The target is blasticidin-S deaminase: MENIWNEMYSAAKAVLDPRKISDIVEAGGVAAAIEAGSGKLYTGVCVDCACTLGICAERNAIFNMITNGENKIKRVIAIGSDGKAMSPCGACRELMAQFMPDEYRNIEIMIDYENERIVTLGDLTPEWWI

The starting antibody Fv, with its heavy chain (HC) and light chain (LC) each numbered sequentially: VH: QVQLQESGPGLVKPSETLSLTCTVSGFSISSYAWHWVRQAPGKGLEWLGVILSVARTRYNTPFTSRLTISVDTSKNQFSLKLSSVTAADTAVYYCAREYYIGFDHWGQGTLVTVSS VL: EIVLTQSPDFQSVTPKEKVTITCRASQSDESPLHWYQQKPDQSPKLLIKHASKLASGIPSRFSGSGSGTDFTLTINSLEAEDAATYYCQQSGPLLSTFGQGTKLEIK

Co-folded model of the target and the binder:
Amino acid sequence: MENIWNEMYSAAKAVLDPRKISDIVEAGGVAAAIEAGSGKLYTGVCVDCACTLGICAERNAIFNMITNGENKIKRVIAIGSDGKAMSPCGACRELMAQFMPDEYRNIEIMIDYENERIVTLGDLTPEWWI
Amino acid sequence: QVQLQESGPGLVKPSETLSLTCTVSGFSISSYAWHWVRQAPGKGLEWLGVILSVARTRYNTPFTSRLTISVDTSKNQFSLKLSSVTAADTAVYYCAREYYIGFDHWGQGTLVTVSS
Amino acid sequence: EIVLTQSPDFQSVTPKEKVTITCRASQSDESPLHWYQQKPDQSPKLLIKHASKLASGIPSRFSGSGSGTDFTLTINSLEAEDAATYYCQQSGPLLSTFGQGTKLEIK
């Protein structure tokens, strides 16, 4: 496995922090790391809210990347409280596709860290509208 | 092929700072999680803390005011400083690597005695 | 804040017998649970990760099971080199904690 995936896993683990924010909001149970085009890493955590106000860890990390002036995504990992990697949800797949409409199919996604399963966003978006 | 080796003084006076270094060979310190664990004579294992991504640390609750874990990437080393030690801090100190989950590589341990 | 309580603290055992060690967490937070073996004057060695998966190089006579708050390490046919102290560990995202240990000795 390339060393970058180990660095990304460590970065996501470092911000993993499951907690209640209030009686109706939880955060930090999933953490994500994004490698931007420059090679720099950005992290984010999930926030679970009512009324469609929540955000997945991947999208939070992408917004962190945008805030820091980068706009290209190379690699993505998201991990849960059990330490296992997981596939991005449909909303996260959609945001990445719209963000990089000409290149998104090449984004690498780690979906099983222990077994070193890496797929592309193209593999996860067959017959996409864009 | 990964080896971890603790080094530092074996004797520290009460109220002083215990300082240890773990030298890592076979892997870059910039990846993985790097832990300190101690074991008082005849007692069980006690987790002290971790450094992640070369800068982010987490400490076991009783140690948050006294413990510092740091890294020197140029030497491929990470270090422990425990301030204001007492006899209760006498222990074998281990460094360990965490790959994915679980501590899969451990140093040999070094005994530190806190005594006047 | 999770306390891991192992049982028994000590057991004198006969070779070839099945041995069971338990670990109980004071509460469940879905953190992975691991088992370590420590022989006299040696560093701990990872045996079982994530409750039930054998670590690399560990003989198949070792197995782990459990979830939630109750976990078990089993040695199906004890060998003389298995005389050691065994620790469970729960590794949460913020904190890690060890059980107090279970010492096995050969009769």

All structures and changes in binding described here are computed, not measured.

Q: HC Tyr32 hydrogen-bonds to target Asn6 and, through its backbone, Ser10, while HC Tyr99 grazes target Met1, Asn6 and Tyr113. Does HC Y32R + Y99G improve recognition of the target?

A: No, predicted recognition worsens, and the starting design stays. The mutant cannot be placed reliably on the target. Losing two aromatic rings may remove useful packing, but either mutation could be responsible.

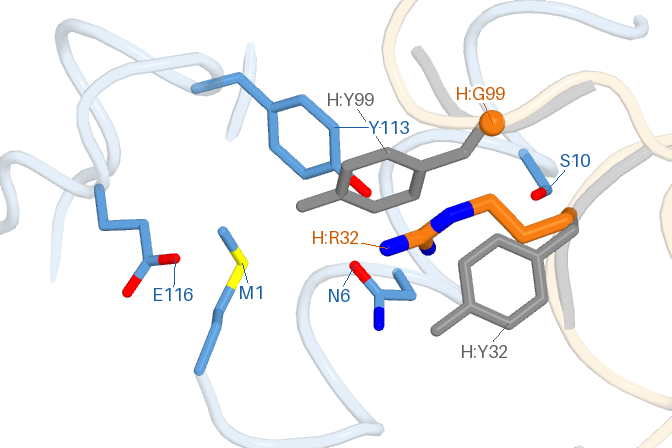
HC Y32R + Y99G is overlaid on the earlier pose near target Asn6, Ser10 and Tyr113, with old side chains gray, new ones orange and target residues blue. Dashes in these pictures mark polar contacts in a single prediction; only those that persist from model to model count as bonds in the text.

Q: LC Glu30 brushes target Asp82, and LC Lys53 lies against target Glu114 in a salt bridge. Claim: LC E30L + K53H binds better than the starting design. Agree or disagree?

A: Disagree; it is predicted to bind worse and is dropped. No dependable binding geometry emerges. Histidine is shorter than lysine and mostly uncharged, so a lost salt bridge is a plausible cause.

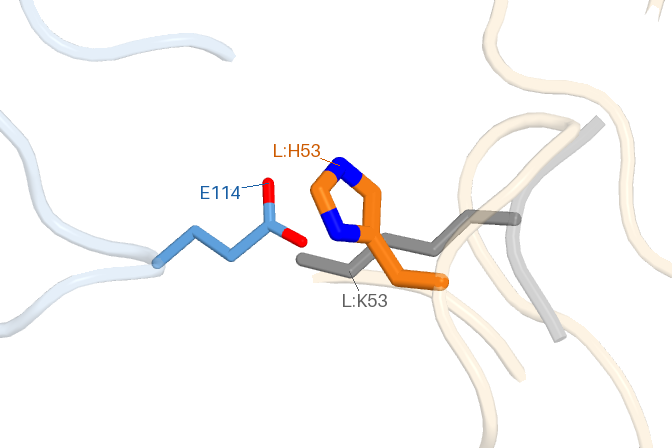
LC K53H is shown with target Glu114.

Q: HC Glu98 forms a salt bridge with target Lys13. Is HC E98D a gain, a loss or neutral for binding?

A: A predicted loss, so glutamate stays. The modelled complex becomes uncertain. Aspartate keeps the charge but is one carbon shorter, which suggests that reach matters here.

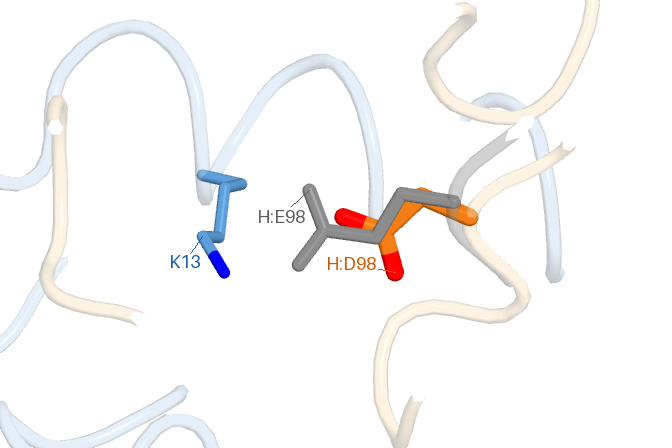
HC E98D is shown with target Lys13.

Q: LC Leu94, in the third light-chain binding loop, rests against target Asp17. What does LC L94R do to binding?

A: Predicted binding strengthens, and the mutation is carried forward. Arginine keeps the contact with target Asp17, adds a salt bridge to it and hydrogen-bonds to the backbone of target Pro18. A positive charge probably suits this acidic neighbor better than a plain hydrocarbon does.

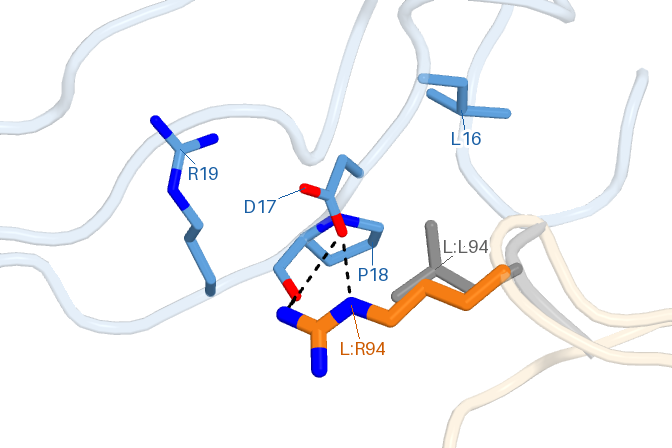
LC L94R is shown with target Leu16, Asp17, Pro18 and Arg19.

Q: HC Ser31 hydrogen-bonds to target Asn3 and touches Asn6, while HC Tyr99 leans on target Tyr113. Does HC S31Y + Y99D improve recognition?

A: No, predicted recognition is far worse, and the pair is discarded. With no trustworthy structure, the cause is open. Tyrosine may crowd the space serine occupied, or aspartate may be a poor replacement for a ring beside target Tyr113.

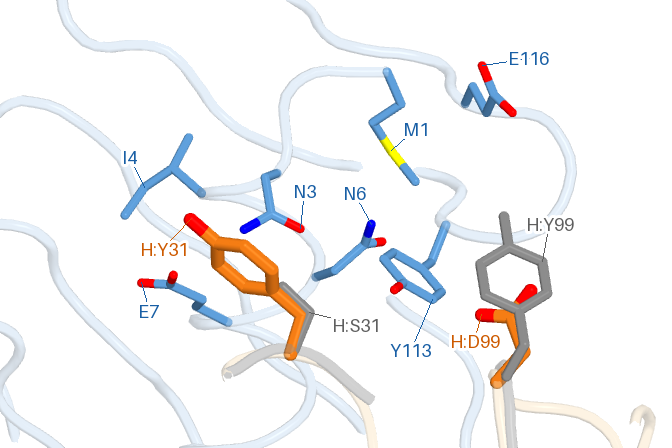
HC S31Y + Y99D is overlaid on the earlier pose near target Asn3, Asn6 and Tyr113.

Q: HC Leu52, in the second heavy-chain loop, sits against Lys13 and Ala14 on a target helix. Claim: HC L52Y binds better than the best design so far. Agree or disagree?

A: Agree; it is predicted to bind far better and is kept. Tyrosine covers the same residues and extends to target Ser10. Nearby, HC Ser53 gains hydrogen bonds to target Ser10 and the Glu7 backbone, and HC Val54 meets target Ala11. The larger ring seems to seat the whole loop more snugly along the helix.

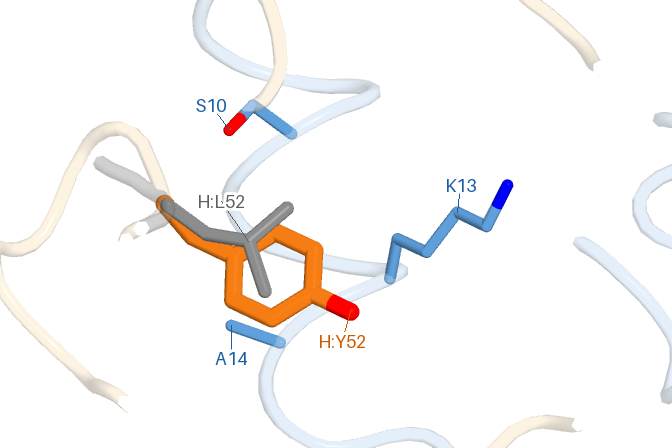
HC L52Y is shown with target Ser10, Lys13 and Ala14.

Q: HC Ser31 contacts target Asn3 and Asn6, and HC Ser53 hydrogen-bonds to target Ser10 and the backbones of Glu7 and Ala11. Is HC S31E + S53F a gain, a loss or neutral?

A: A predicted loss, so both serines stay. HC Glu31 hydrogen-bonds to both target asparagines, and HC Ser30 gains a bond to target Glu7. However, HC Phe53 only skims target Ser10, and HC Val54 loses target Ala11. Dismantling the HC Ser53 network probably outweighs the additions.

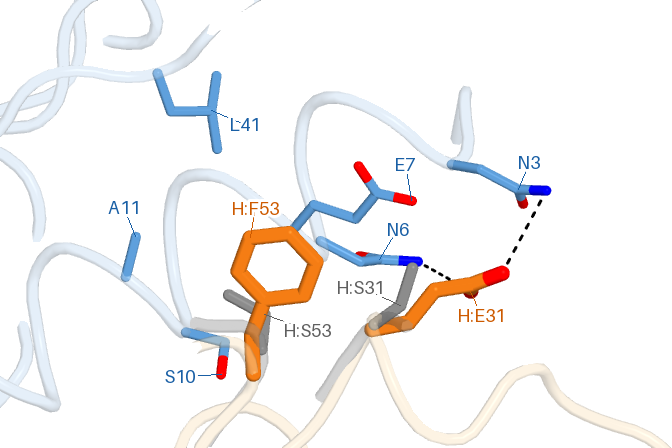
HC S31E + S53F is shown with target Asn3, Asn6, Glu7, Ser10 and Ala11.

Q: HC Ser53 hydrogen-bonds to the target helix, while HC Tyr100, in the third heavy-chain loop, nestles against target Tyr9, Tyr113 and Glu114. What does HC S53V + Y100P do to binding?

A: Predicted binding becomes much weaker, and the mutant is dropped. Valine makes none of the serine's hydrogen bonds, and HC Val54 again loses target Ala11. Proline retains target Tyr113 and Glu114 but gives up Tyr9. Either set of losses could contribute.

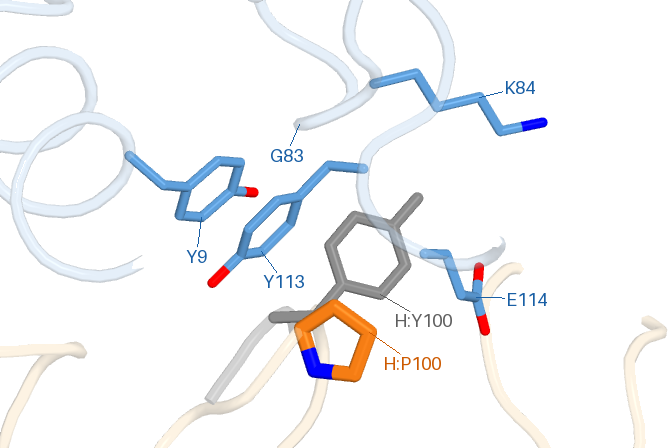
HC Y100P is shown with target Tyr9, Tyr113 and Glu114.

Q: HC Ala33 only just reaches target Ser10, and HC Tyr100 contacts target Tyr9, Tyr113 and Glu114. Does HC A33I + Y100P improve recognition?

A: Yes, predicted recognition improves, and both mutations are kept. Isoleucine fits against target Tyr9, Ser10 and Lys13, while proline again holds Tyr113 and Glu114. HC Tyr99 picks up target Asn6, although HC Ser31 loses its earlier interactions and HC Tyr32 its backbone bond to target Ser10.

Isoleucine may compensate for proline by covering target Tyr9. The result also casts suspicion on HC S53V in the previous mutant, though none of these mutations is tested alone.

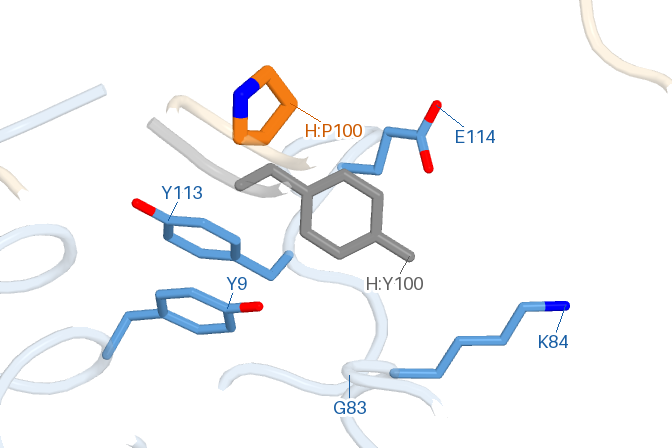
HC Y100P is shown with target Tyr9, Gly83, Lys84, Tyr113 and Glu114.

Q: HC Ser53 now hydrogen-bonds to target Ser10 and the Glu7 backbone. Claim: HC S53T binds better than the best design so far. Agree or disagree?

A: Disagree; predicted binding is about equal, so serine stays. Threonine loses the bond to target Glu7 but keeps those to Ser10 and presses against it. Unlike phenylalanine and valine, it has a hydroxyl, which may be why it is tolerated.

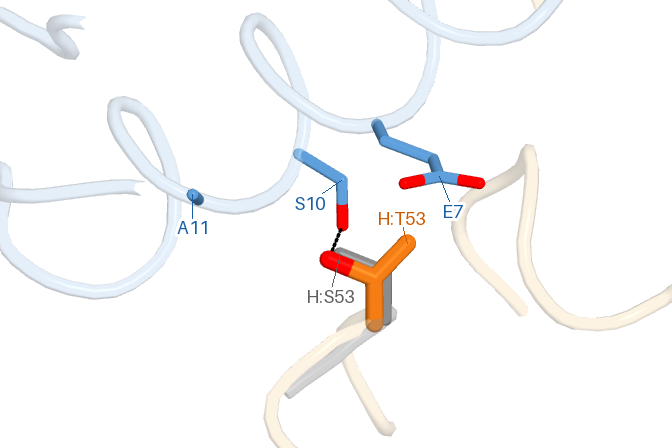
HC S53T is shown with target Glu7, Ser10 and Ala11.

Q: HC Arg58 hydrogen-bonds to the backbones of target Lys13, Ala14 and Leu16, while HC Ile101 grazes target Asp82, Gly83 and Glu114. Is HC R58H + I101F a gain, a loss or neutral?

A: A predicted gain, and both are carried forward. Histidine gives up the arginine's bonds, but phenylalanine settles against target Gly83, Lys84 and Glu114. LC His50 gains a bond to the target Asp82 backbone, HC Tyr52 regains target Ser10, and LC Pro93 trades target Pro18 for Lys13. Better filling by the ring is a reasonable explanation, though the gain belongs to the pair.

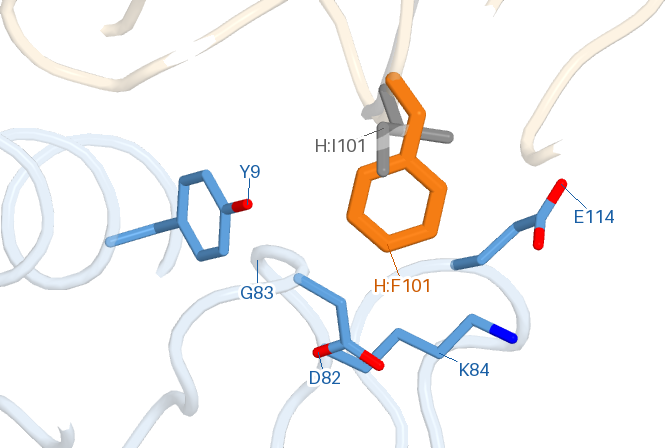
HC I101F is shown with target Asp82, Gly83, Lys84 and Glu114.

Q: LC Lys49, a framework residue, forms a salt bridge with target Glu114. What does LC K49N do to binding?

A: Predicted binding is essentially unchanged, and lysine stays. Asparagine makes no lasting target contact, while HC Tyr99 picks up target Met1. The bridge may be dispensable because LC Lys53 also pairs with target Glu114.

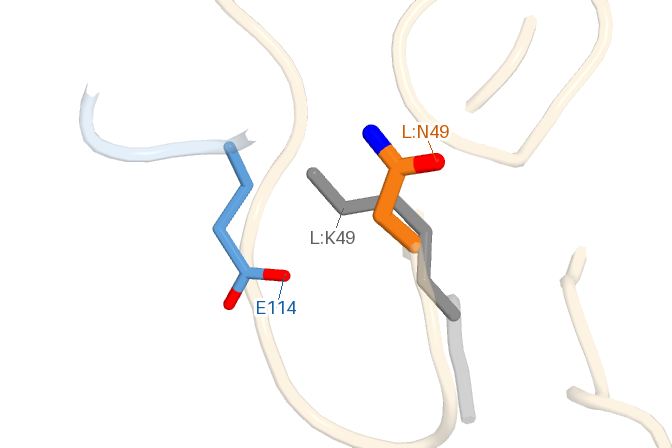
LC K49N is shown with target Glu114.

Q: HC Ser28 brushes target Asn3, and LC Arg94 lies against target Asp17 in a salt bridge. Does HC S28D + LC R94K improve recognition?

A: No; predicted recognition is about the same, and neither is adopted. HC Asp28 remains at the fringe, and LC Lys94 preserves both the packing and the bridge, so little appears to change.

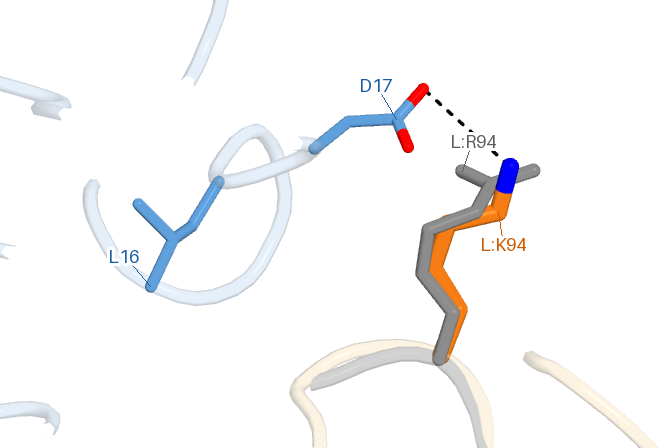
LC R94K is shown with target Leu16 and Asp17.

Q: LC Arg94 still pairs with target Asp17. Claim: LC R94K alone binds better than the best design so far. Agree or disagree?

A: Disagree; the two are predicted to be about equal, and arginine stays. Lysine makes the same contacts, suggesting that either long, positive side chain will serve. It also implies that HC S28D had little effect.

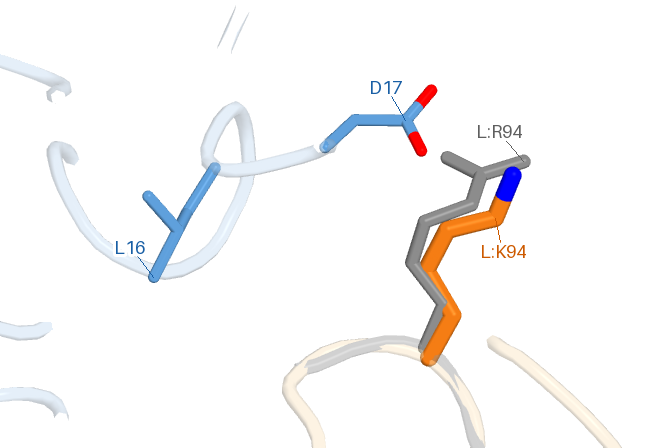
The single mutation LC R94K is shown beside target Leu16 and Asp17.

Q: HC Arg56 touches target Ala14 and hydrogen-bonds to its backbone. LC His50 rests on target Lys84 and bonds to the Asp82 backbone. Is HC R56K + LC H50F a gain, a loss or neutral?

A: Neutral in the prediction, so the pair is not kept. Both replacements retain the packing but lose the hydrogen bonds, and HC Ile33 loses target Lys13. Those bonds may contribute little overall.

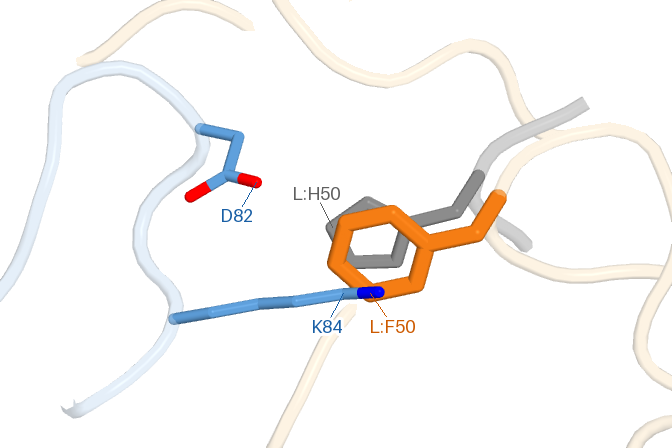
LC H50F is shown with target Asp82 and Lys84.

Q: HC Ile29 has no consistent target contact, and LC Glu30 skims target Ser81 and Asp82. What does HC I29V + LC E30I do to binding?

A: Predicted binding hardly moves, and neither is adopted. HC Val29 stays out of the interface, while LC Ile30 meets target Ser81 without evident benefit. Tolerance of a hydrophobic residue here hints that LC K53H drove the earlier loss with LC E30L + K53H.

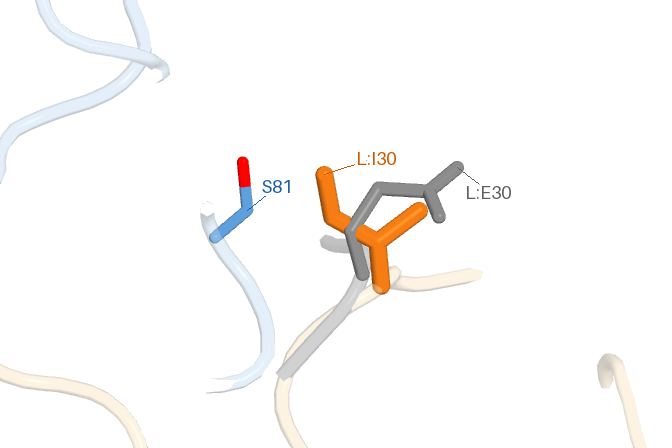
LC E30I is shown with target Ser81.

The best design overall carries HC A33I + L52Y + R58H + Y100P + I101F and LC L94R. Its interface is modelled with confidence, and it is predicted to bind far better than the starting design.

Its sequence is: VH: QVQLQESGPGLVKPSETLSLTCTVSGFSISSYIWHWVRQAPGKGLEWLGVIYSVARTHYNTPFTSRLTISVDTSKNQFSLKLSSVTAADTAVYYCAREYPFGFDHWGQGTLVTVSS VL: EIVLTQSPDFQSVTPKEKVTITCRASQSDESPLHWYQQKPDQSPKLLIKHASKLASGIPSRFSGSGSGTDFTLTINSLEAEDAATYYCQQSGPRLSTFGQGTKLEIK

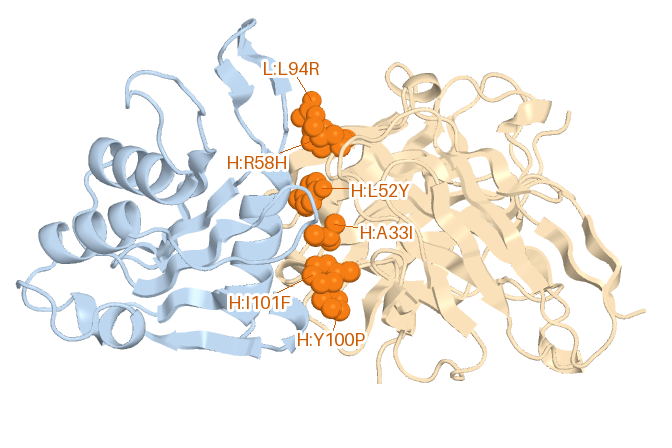
The final complex shows the target in pale blue and the antibody in pale orange, with side chains that differ from the start as orange spheres.

Along the target helix from Asn6 to Ala14, the predictions favor close packing supported by well-placed polar groups. That means tyrosine at HC 52, a small hydroxyl-bearing residue at HC 53, and glutamate at HC 98 to reach target Lys13. Isoleucine at HC 33 is favored together with proline at HC 100.

Beyond that helix, they favor phenylalanine at HC 101 against target Gly83, Lys84 and Glu114, tested only with histidine at HC 58. The target's acidic residues appear to want positive partners: arginine or lysine at LC 94 for Asp17, and probably lysine at LC 53 for Glu114. HC 28, 29 and 56 and LC 30, 49 and 50 look more forgiving.

The predictions argue against shortening the acid at HC 98. On the less direct evidence of paired mutations, they also discourage removing the hydroxyl at HC 53, the charge at LC 53, or the aromatic rings at HC 32 and HC 99.